# Fitting a nanobody to bacterial ammonia monooxygenase

This site on bacterial ammonia monooxygenase poses a mixed chemical problem. Aromatic side chains lie beside open stretches of backbone, with charged residues around them, so a binder has to cover nonpolar surface while replacing the hydrogen bonds that polar groups would otherwise make with water. The structures and binding effects described here may be plausible, but all are computed and none is measured.

The target sequence: MPKFSAVELSKIEDRKGMAFQCPGCGCAHFVQINPKFSPCWQFNGDVERPTVSPSILVKTRWADEHKVCHSFVKDGQIQFLGDCTHALAGKTVEIPDWED

The starting nanobody: DVQLVESGGGLVQPGGSLRLSCAASGFLFRYFLMGWFRQAPGKEREFIGAIGRYNNYRFYAVSVKGRFTISRDNSKNTLYLQMNSLRPEDTAVYYCAAEIGAPSGIDELRYWGQGTLVTVSS

In silico complex, binder last:
């Protein structure tokens, strides 16, 4: 049961990456794995037990809301750092299975 | 192809109500943060509110809090905006937006609709 899914978003047709469901946020997250582009994450190639490096820092840019989701993804688990603005700050949980 | 199509705009009197819809296609709707923005004539585009995949991720601009309610139906790939107690200053073109969470340094991955006009006037 994969946790990461390969995606090509329409705004970046030549850019490919991996998406996963973030259990702390209200949306999927995207990490870029093509080394021709910057920034780029190293990915272990395992969609069932994904590991990426370095950490993932997502900040929403919607006007009056400053939401932060800061994490490490290792062996299919996501470790949220204490600066996250959601309820799973400081916790490590399994990444949910990707649902088509 | 990604498409976001707003509908439901129109003319309404102050104090009235209006419900906007945004029909989405071409992406995995339920995984995206969905939001509403508006742009009044001569002003910059203003954030109104957003809703995540789960109901516990709703947030609103101060100007509309308590008057506007965002909802979504993931089975119909549709985002809604219920606007109550409308005021003349709510007159604007209203835009639907969709965003996947992207880390710092990657261009913002946000899609926009074409807009629907709401006019609040006597």
């Amino acid at each position: 049961m994969p946790k990461f899914s390969a995606v090509e978003l329409s705004k970046i047709e030549d850019r490919k990456g991996m998406a996963f469901q973030c259990p702390g946020c209200g949306c999927a997250h995207f990490v870029q794995i093509n080394p021709k582009f910057s920034p780029c994450w190293q990915f272990n190639g395992d969609v069932e037990r994904p590991t990426v490096s370095p950490s993932i820092l997502v900040k929403t840019r919607w006007a009056d809301e400053h939401k932060v989701c800061h994490s490490f993804v290792k062996d299919g688990q996501i470790q949220f750092l204490g600066d996250c603005t959601h309820a799973l700050a400081g916790k490590t949980v399994e990444i949910p299975d990707w649902e088509d | 192809d990604v498409q976001l199509v707003e509908s439901g705009g129109g003319l309404v009197q102050p104090g009235g109500s209006l419900r906007l819809s945004c029909a989405a296609s071409g992406f995995l709707f339920r995984y995206f943060l969905m939001g509403w923005f508006r742009q009044a004539p001569g002003k910059e585009r203003e954030f109104i509110g957003a809703i995540g995949r789960y109901n516990n991720y709703r947030f609103y601009a101060v100007s509309v809090k308590g008057r506007f309610t965002i909802s979504r139906d993931n089975s119909k790939n549709t985002l809604y905006l219920q606007m109550n107690s409308l005021r003349p200053e709510d007159t604007a073109v209203y835009y639907c937006a969709a965003e996947i969470g992207a880390p710092s340094g990657i261009d913002e991955l946000r899609y926009w609709g074409q807009g629907t006009l709401v006019t609040v006037s006597s």

Numbering runs sequentially along each chain, without an antibody scheme, and residues belong to the binder unless marked as the target's.

Of the three binding loops, CDR1 initially lies against target Trp98, CDR2 meets the backbone at target Gly26, and CDR3 runs past target Phe30, Trp41 and Leu57. Framework Phe37 and Phe47 help surround target Trp62. Each trial edits the working design, the best so far, and its edits carry forward only if predicted binding improves.

## CDR1 and the CDR3 tip

Trial 1 puts histidine in place of Tyr31, arginine in place of Phe59 and valine in place of Arg110. Tyr31 touches target Gln21, Ala28, Trp98 and Glu99, Phe59 meets target Trp62 and Lys67, and Arg110 is peripheral. Predicted binding is essentially unchanged, so the start stands. His31 hydrogen-bonds to target Gln21 while Arg59 turns to target Glu65, perhaps balancing the lost packing.

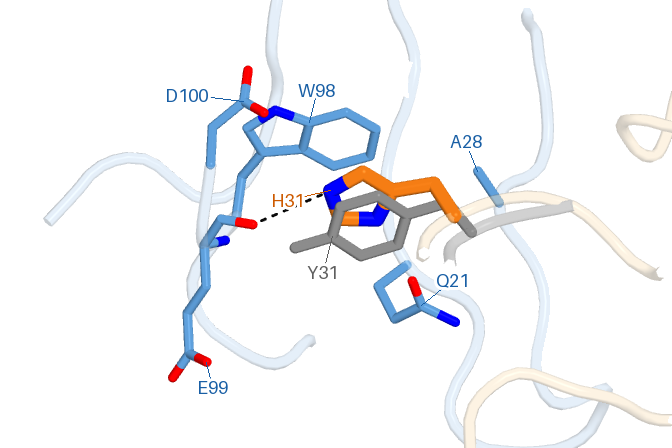
Histidine (orange) in place of Tyr31 (gray), with target Gln21, Ala28 and Trp98 in blue. These views use one predicted model apiece and draw its polar contacts as dashes; the discussion ignores those that don't recur across predictions.

Trial 2 tries glutamine in place of Gly101, alanine in place of Pro103 and aspartate in place of Ser104. Gly101 and Ser104 bond through their backbones to the target, while Pro103 touches target Trp41 and Ile56. The edits are predicted to stabilize the complex and are kept. Gln101 hydrogen-bonds to target Thr60, Asp104 forms a salt bridge with target Lys59, and Ala103 bonds to the backbone of target Phe30. All three may contribute, alanine by supplying the amide hydrogen that proline lacks.

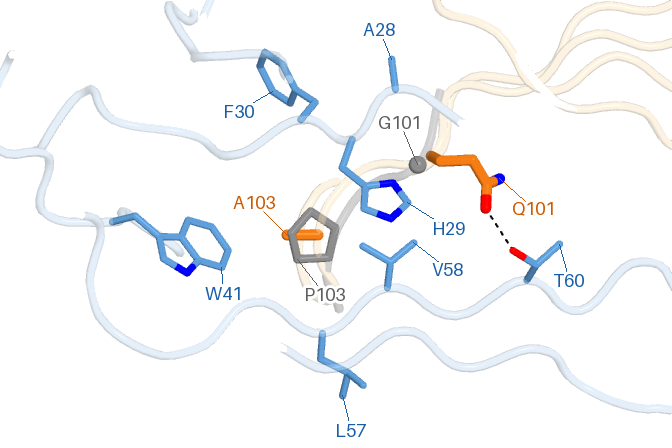
Glutamine in place of Gly101 and alanine in place of Pro103, near target Phe30, Trp41 and Thr60.

Trial 3 places tyrosine in place of Arg53, asparagine in place of Gln101 and glycine in place of Asp104, whose polar partners include target Gln21, Thr60 and Lys59, respectively. This is predicted to impair binding. Positions 101 and 104 retain only backbone bonds, probably because asparagine is too short and glycine has no side chain.

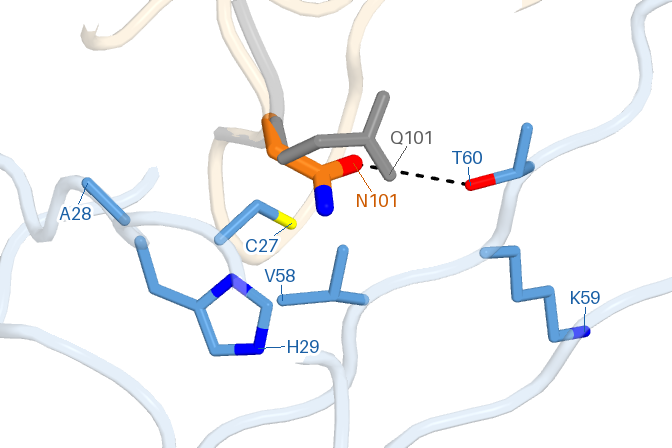
Asparagine in place of Gln101, near target Val58 and Thr60.

Trial 4 has histidine in place of Tyr31, aspartate in place of Ala102 and lysine in place of Arg110. Tyr31 touches target Ala28 and Trp98, Ala102 target Phe30, and Arg110 target Trp62. The set is predicted to be very harmful. Asp102 lies against target Phe30, a likely costly place to strip water from a carboxylate, and Asp104 loses its salt bridge.

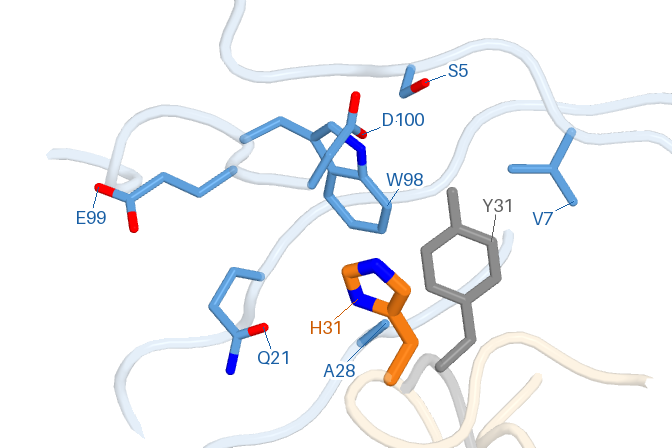
Histidine in place of Tyr31, near target Ala28 and Trp98.

Trial 5 brings arginine in place of Tyr31, valine in place of Ile100 and phenylalanine in place of Leu109, which touch target Trp98, Leu9 and Lys11, respectively. These edits are predicted to destabilize the complex severely. The variant finds no reliable placement, so contacts cannot explain the result.

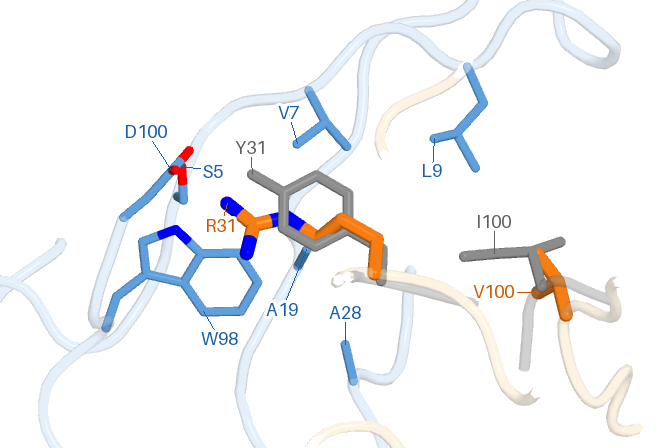
Arginine in place of Tyr31 and valine in place of Ile100, overlaid on the earlier pose near target Leu9 and Trp98.

Trial 6 puts leucine in place of Tyr31, beside target Ala28 and Trp98, and tyrosine in place of Arg53, which bonds to target Gln21 and Gly26. The pair is predicted to improve binding and joins the working design. Leu31 rests on target Ala28, His29 and Phe30, Tyr53 keeps the backbone bond to target Gly26, and Arg30 gains bonds to the target backbone at Ala28 and Trp98. The smaller leucine may let CDR1 settle closer.

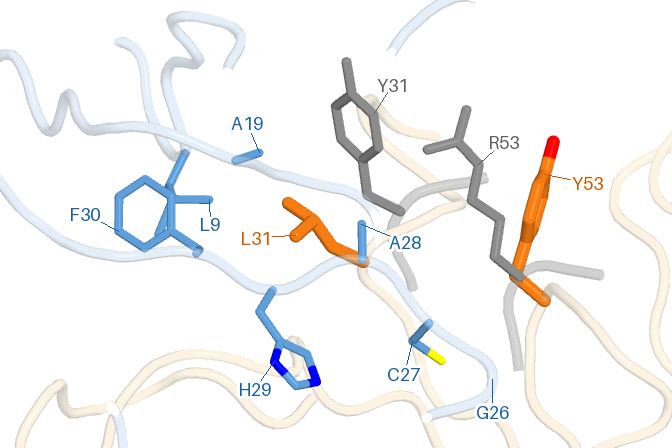
Leucine in place of Tyr31 and tyrosine in place of Arg53, near target Gly26, Ala28 and Phe30.

## Around target Trp62 and Gly26

Trial 7 tests tryptophan in place of Leu33, valine in place of Gly35 and valine in place of Ala97. All border target Trp62, Gly35 only loosely. The combination is predicted to be harmful. Trp33 and Val35 contact that ring, but Val97 loses it and Leu31 leaves target His29 and Phe30, suggesting that the extra bulk displaces CDR1.

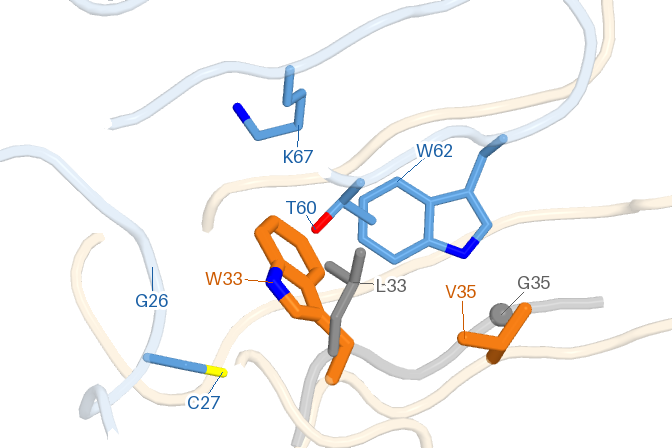
Tryptophan in place of Leu33 and valine in place of Gly35, near target Cys27 and Trp62.

Trial 8 uses isoleucine in place of Gly35, phenylalanine in place of Tyr53 and leucine in place of Phe59, neighbors of target Trp62, Gly26 and Lys67, respectively. It is predicted to impair binding greatly. Ile35 and Leu59 both meet target Trp62, while positions 30 and 53 lose their bonds to the target backbone. Crowding around the ring is again a plausible cause.

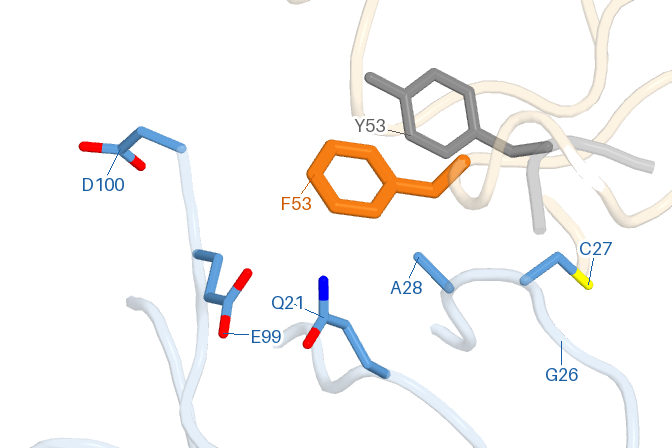
Phenylalanine in place of Tyr53, near target Gln21 and Gly26.

Trial 9 puts lysine in place of Arg30, threonine in place of Leu33 and glycine in place of Asp104. Arg30 bonds to target Ala28 and Trp98, Leu33 touches target Thr60 and Trp62, and Asp104 pairs with target Lys59. The edits are predicted to destabilize the complex strongly. Lys30 bonds to target Glu99 instead, Thr33 reaches only target Trp62, and the salt bridge disappears. These losses probably compound.

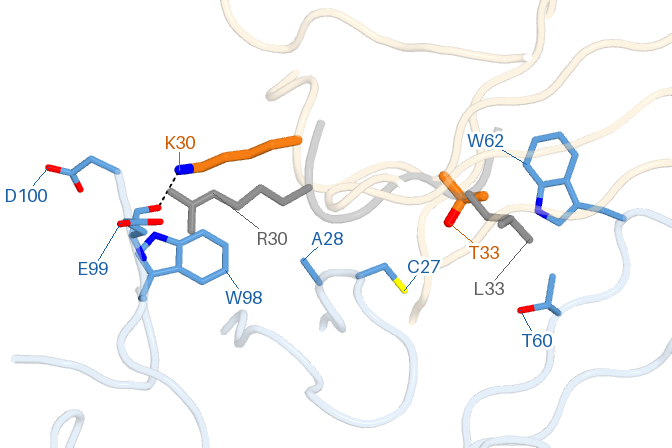
Lysine in place of Arg30 and threonine in place of Leu33, near target Trp62 and Trp98.

Trial 10 introduces threonine in place of Gly52, leucine in place of Asn55 and leucine in place of Ala102. Gly52 grazes target Gly26 and Cys27, Asn55 skims target Pro23 and Cys25, and Ala102 touches target Phe30. The set is predicted to be helpful and carries forward. Thr52 closes on target Gly26 and Cys27, Tyr54 gains target Pro23, and Leu102 stays on target Phe30, while Leu55 remains marginal. Better filling of gaps is the likely gain.

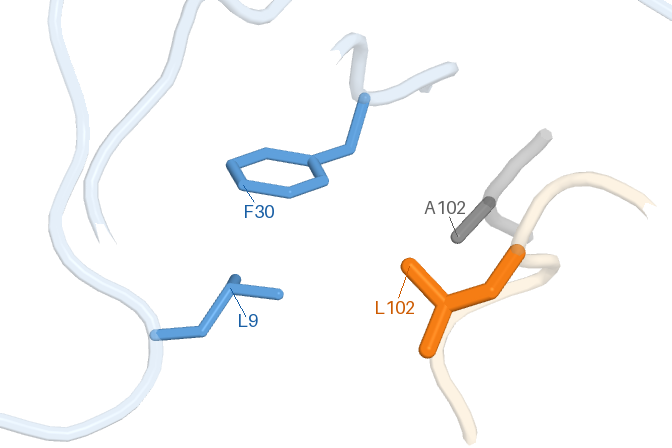
Leucine in place of Ala102, near target Leu9 and Phe30.

Trial 11 has histidine in place of Leu33, leucine in place of Tyr54 and glycine in place of the marginal Leu55. Leu33 touches target Cys27 and Trp62, while Tyr54 covers target Gln21, Pro23, Gly26 and Pro96. This is predicted to be highly harmful. His33 keeps both neighbors, but Leu54 hardly reaches the target and the binder shifts, suggesting that the tyrosine helps fix its orientation.

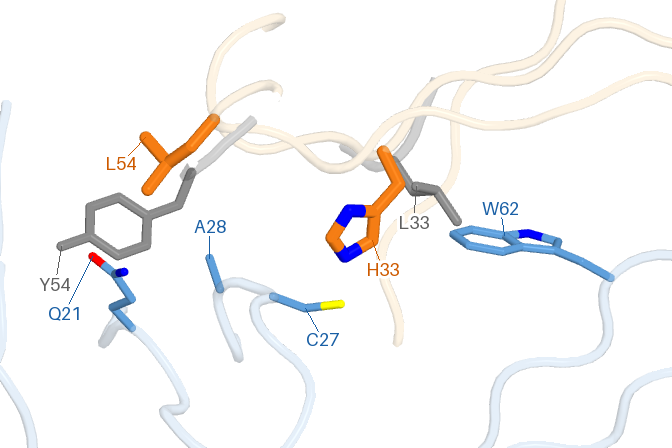
Leucine in place of Tyr54 and histidine in place of Leu33, near target Gln21 and Trp62, with the old binder overlaid on the new pose.

Trial 12 tries glutamate in place of Thr52, tyrosine in place of Phe59 and valine in place of Leu102, which meet target Gly26, Lys67 and Phe30, respectively. Together they are predicted to impair binding sharply. Those contacts persist and Tyr59 adds target Glu65, but Arg30 loses its hydrogen bonds. A charge pressed against the target backbone at position 52 of the binder may be responsible.

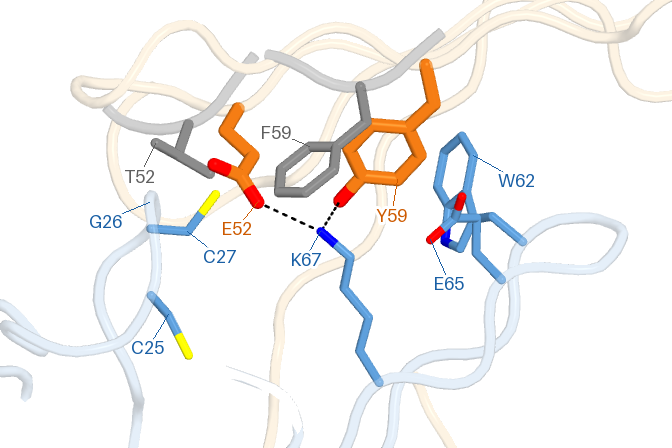
Glutamate in place of Thr52 and tyrosine in place of Phe59, near target Gly26 and Lys67.

Trial 13 puts leucine in place of Arg30, valine in place of Leu33 and leucine in place of Phe59. Arg30 bonds to target Gln21 and Trp98, Leu33 spans target Cys27 and Trp62, and Phe59 meets target Lys67. The trio is predicted to destabilize the complex markedly. Leu30 bonds to target Ala28 instead, Val33 misses target Cys27, and Leu59 moves to target Trp62 and Glu65. Lost reach seems a reasonable explanation.

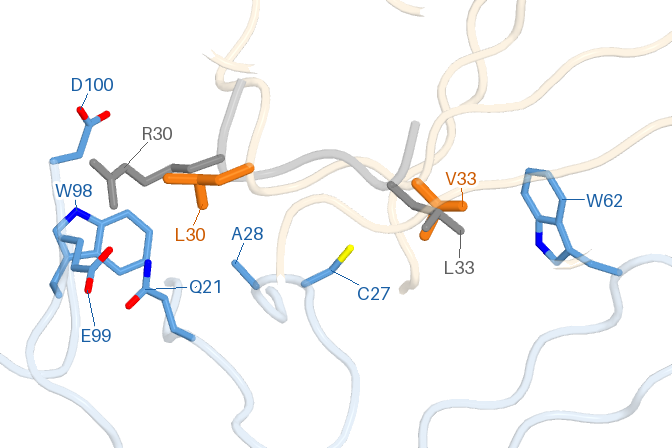
Leucine in place of Arg30 and valine in place of Leu33, near target Cys27, Trp62 and Trp98.

Trial 14 brings arginine in place of Tyr53, glutamate in place of Phe59 and leucine in place of Asp104. Tyr53 now only brushes the target, Phe59 touches target Lys67, and Asp104 lies along target Leu57. The edits are predicted to be very harmful. Glu59 forms a salt bridge with target Lys67, and Arg53 engages target Gln21 and Trp98 as Arg30 loses both. The arginines may compete for one patch.

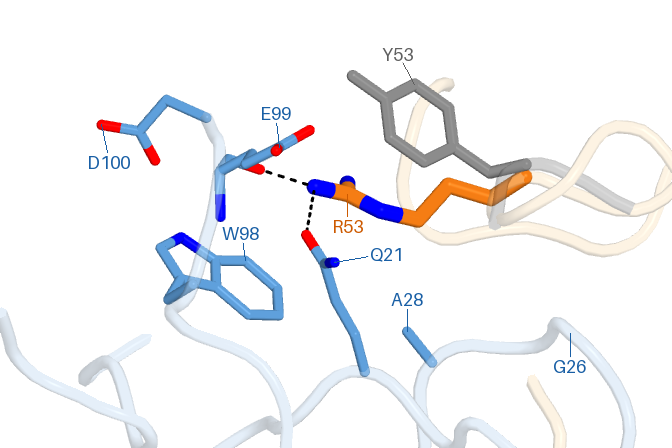
Arginine in place of Tyr53, near target Gln21, Trp98 and Glu99.

## The CDR3 flanks and the aromatic patches

Trial 15 tests glycine in place of Glu99, glutamate in place of Asp107 and glutamate in place of Leu109. Only Leu109 makes even faint contact, with target Leu9. The edits are predicted to stabilize the complex and are adopted. The new residues scarcely engage the target, but Glu108 gains a hydrogen bond to target Trp62 and Ile106 reaches target Phe30. The effect looks indirect, perhaps a resettling of CDR3.

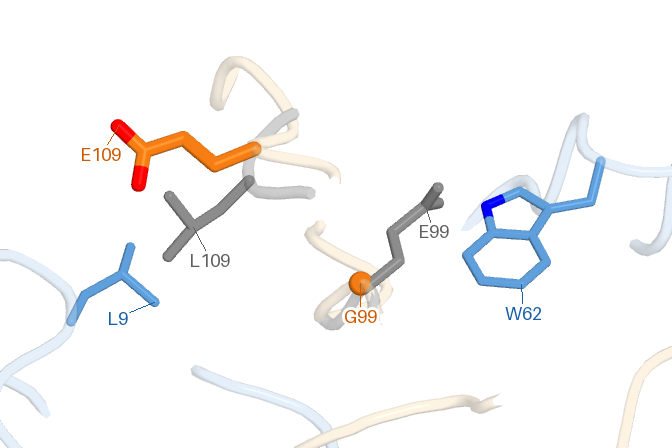
Glutamate in place of Leu109 and glycine in place of Glu99, near target Leu9 and Trp62.

Trial 16 uses valine in place of Leu28, isoleucine in place of Leu31 and phenylalanine in place of Leu102. Leu31 touches target Trp98, which Leu28 only grazes, and Leu102 meets target Leu9 and Phe30. This is predicted to impair binding severely. Phe102 keeps both partners and Ile31 adds target Val7, so the contacts offer little explanation.

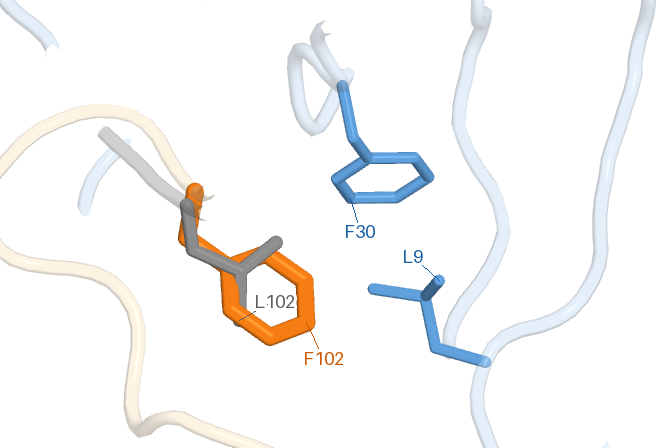
Phenylalanine in place of Leu102, near target Leu9 and Phe30.

Trial 17 has tyrosine in place of Arg30, threonine in place of Asp104 and histidine in place of Gly105. Arg30 bonds to target Gln21 and Trp98, Asp104 now pairs with target Arg61, and Gly105 skims target Ser38 and Pro39. The set is predicted to destabilize the complex greatly. Tyr30 and Thr104 remain against the target, but Arg30's hydrogen bonds and the salt bridge vanish, which likely accounts for some of the cost.

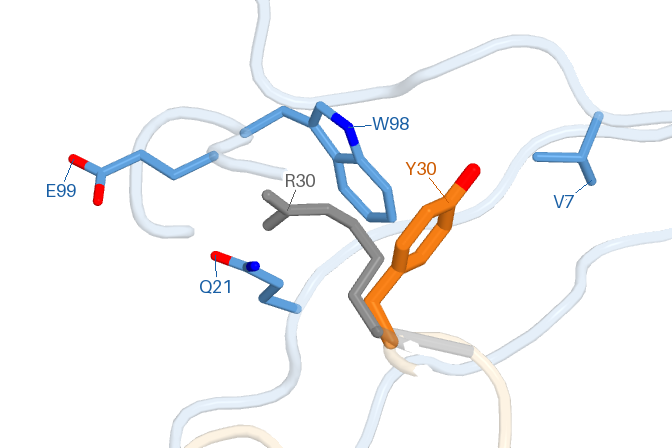
Tyrosine in place of Arg30, near target Gln21 and Trp98.

Trial 18 puts glutamate in place of Leu33, between target Cys27 and Trp62, and phenylalanine in place of Tyr53, loosely beside target Gln21 and Gly26. The pair is predicted to be harmful. Phe53 stays peripheral, while Glu33, Phe37 and Ala97 all lose target Trp62, suggesting that the charge disrupts this nonpolar cluster.

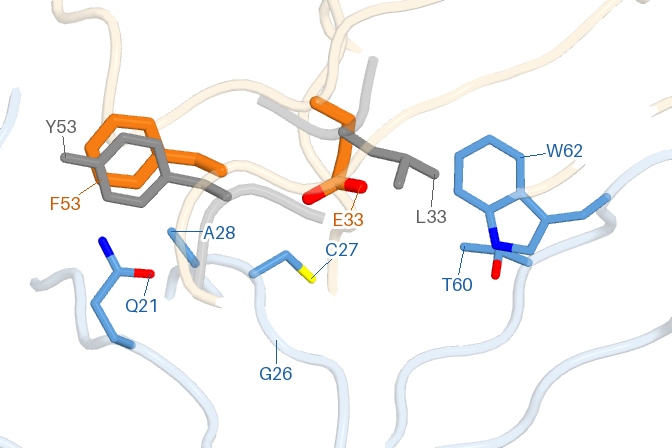
Glutamate in place of Leu33 and phenylalanine in place of Tyr53, near target Gly26, Cys27 and Trp62.

Trial 19 tries glycine in place of Ala50, tryptophan in place of Tyr54 and histidine in place of Arg110. Ala50 and Arg110 touch target Trp62, and Tyr54's partners include target Pro23 and Pro96. The edits are predicted to impair binding strongly. His110 hydrogen-bonds to target Trp62, but Gly50 loses contact and Trp54 leaves both prolines for the surface around target Ala28 and Trp98. The new contacts apparently fail to replace the original fit.

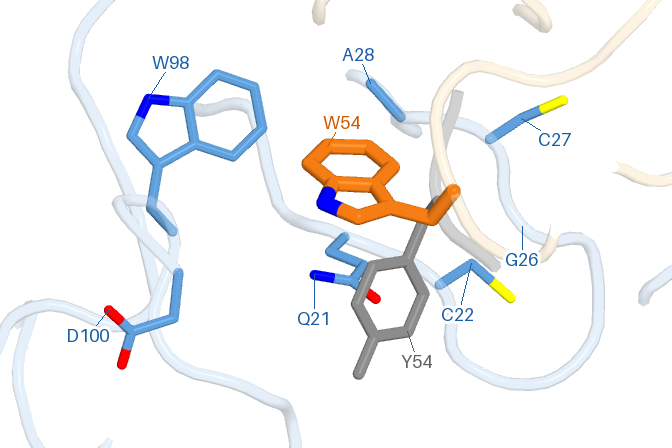
Tryptophan in place of Tyr54, near target Gln21, Gly26 and Trp98.

## The whole interface

The best design comes from trial 15 and also carries the edits of trials 2, 6 and 10. Together these are predicted to improve binding greatly over the start, with a confidently modelled interface.

Its sequence: DVQLVESGGGLVQPGGSLRLSCAASGFLFRLFLMGWFRQAPGKEREFIGAITYYLNYRFYAVSVKGRFTISRDNSKNTLYLQMNSLRPEDTAVYYCAAGIQLADGIEEERYWGQGTLVTVSS

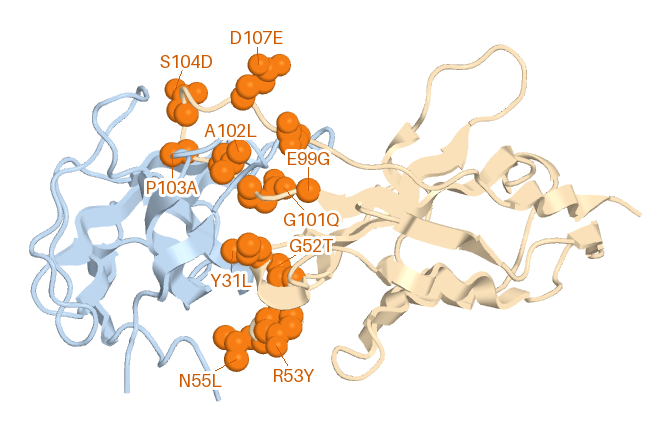
The final complex, with the target pale blue, the binder pale orange and side chains that differ from the start as orange spheres.

Because edits came in groups, preferences at single positions remain inferences. The predictions favor a nonpolar cradle for target Trp62, built from Leu33, Phe37, Phe47, Ala50 and Ala97, with Glu108 supplying a hydrogen bond. In CDR2 they favor a compact, neutral Thr52 against target Gly26, Tyr54 across target Pro23 and Pro96, and Phe59 beside target Lys67. At target Trp98 they favor Arg30 for hydrogen bonding and Leu31 for packing.

In CDR3, the favored pattern combines polar and nonpolar residues: Gln101 reaching target Thr60, Leu102 and Ile106 covering target Phe30, a small Ala103 at target Trp41, and Asp104 holding the backbone of target Leu57 near a positive charge. The predictions disfavor added bulk or charge in the cradle around target Trp62, carboxylates at binder positions 52 and 102, and replacement of Arg30, Leu33, Tyr54 or Asp104, even when new contacts appear in exchange.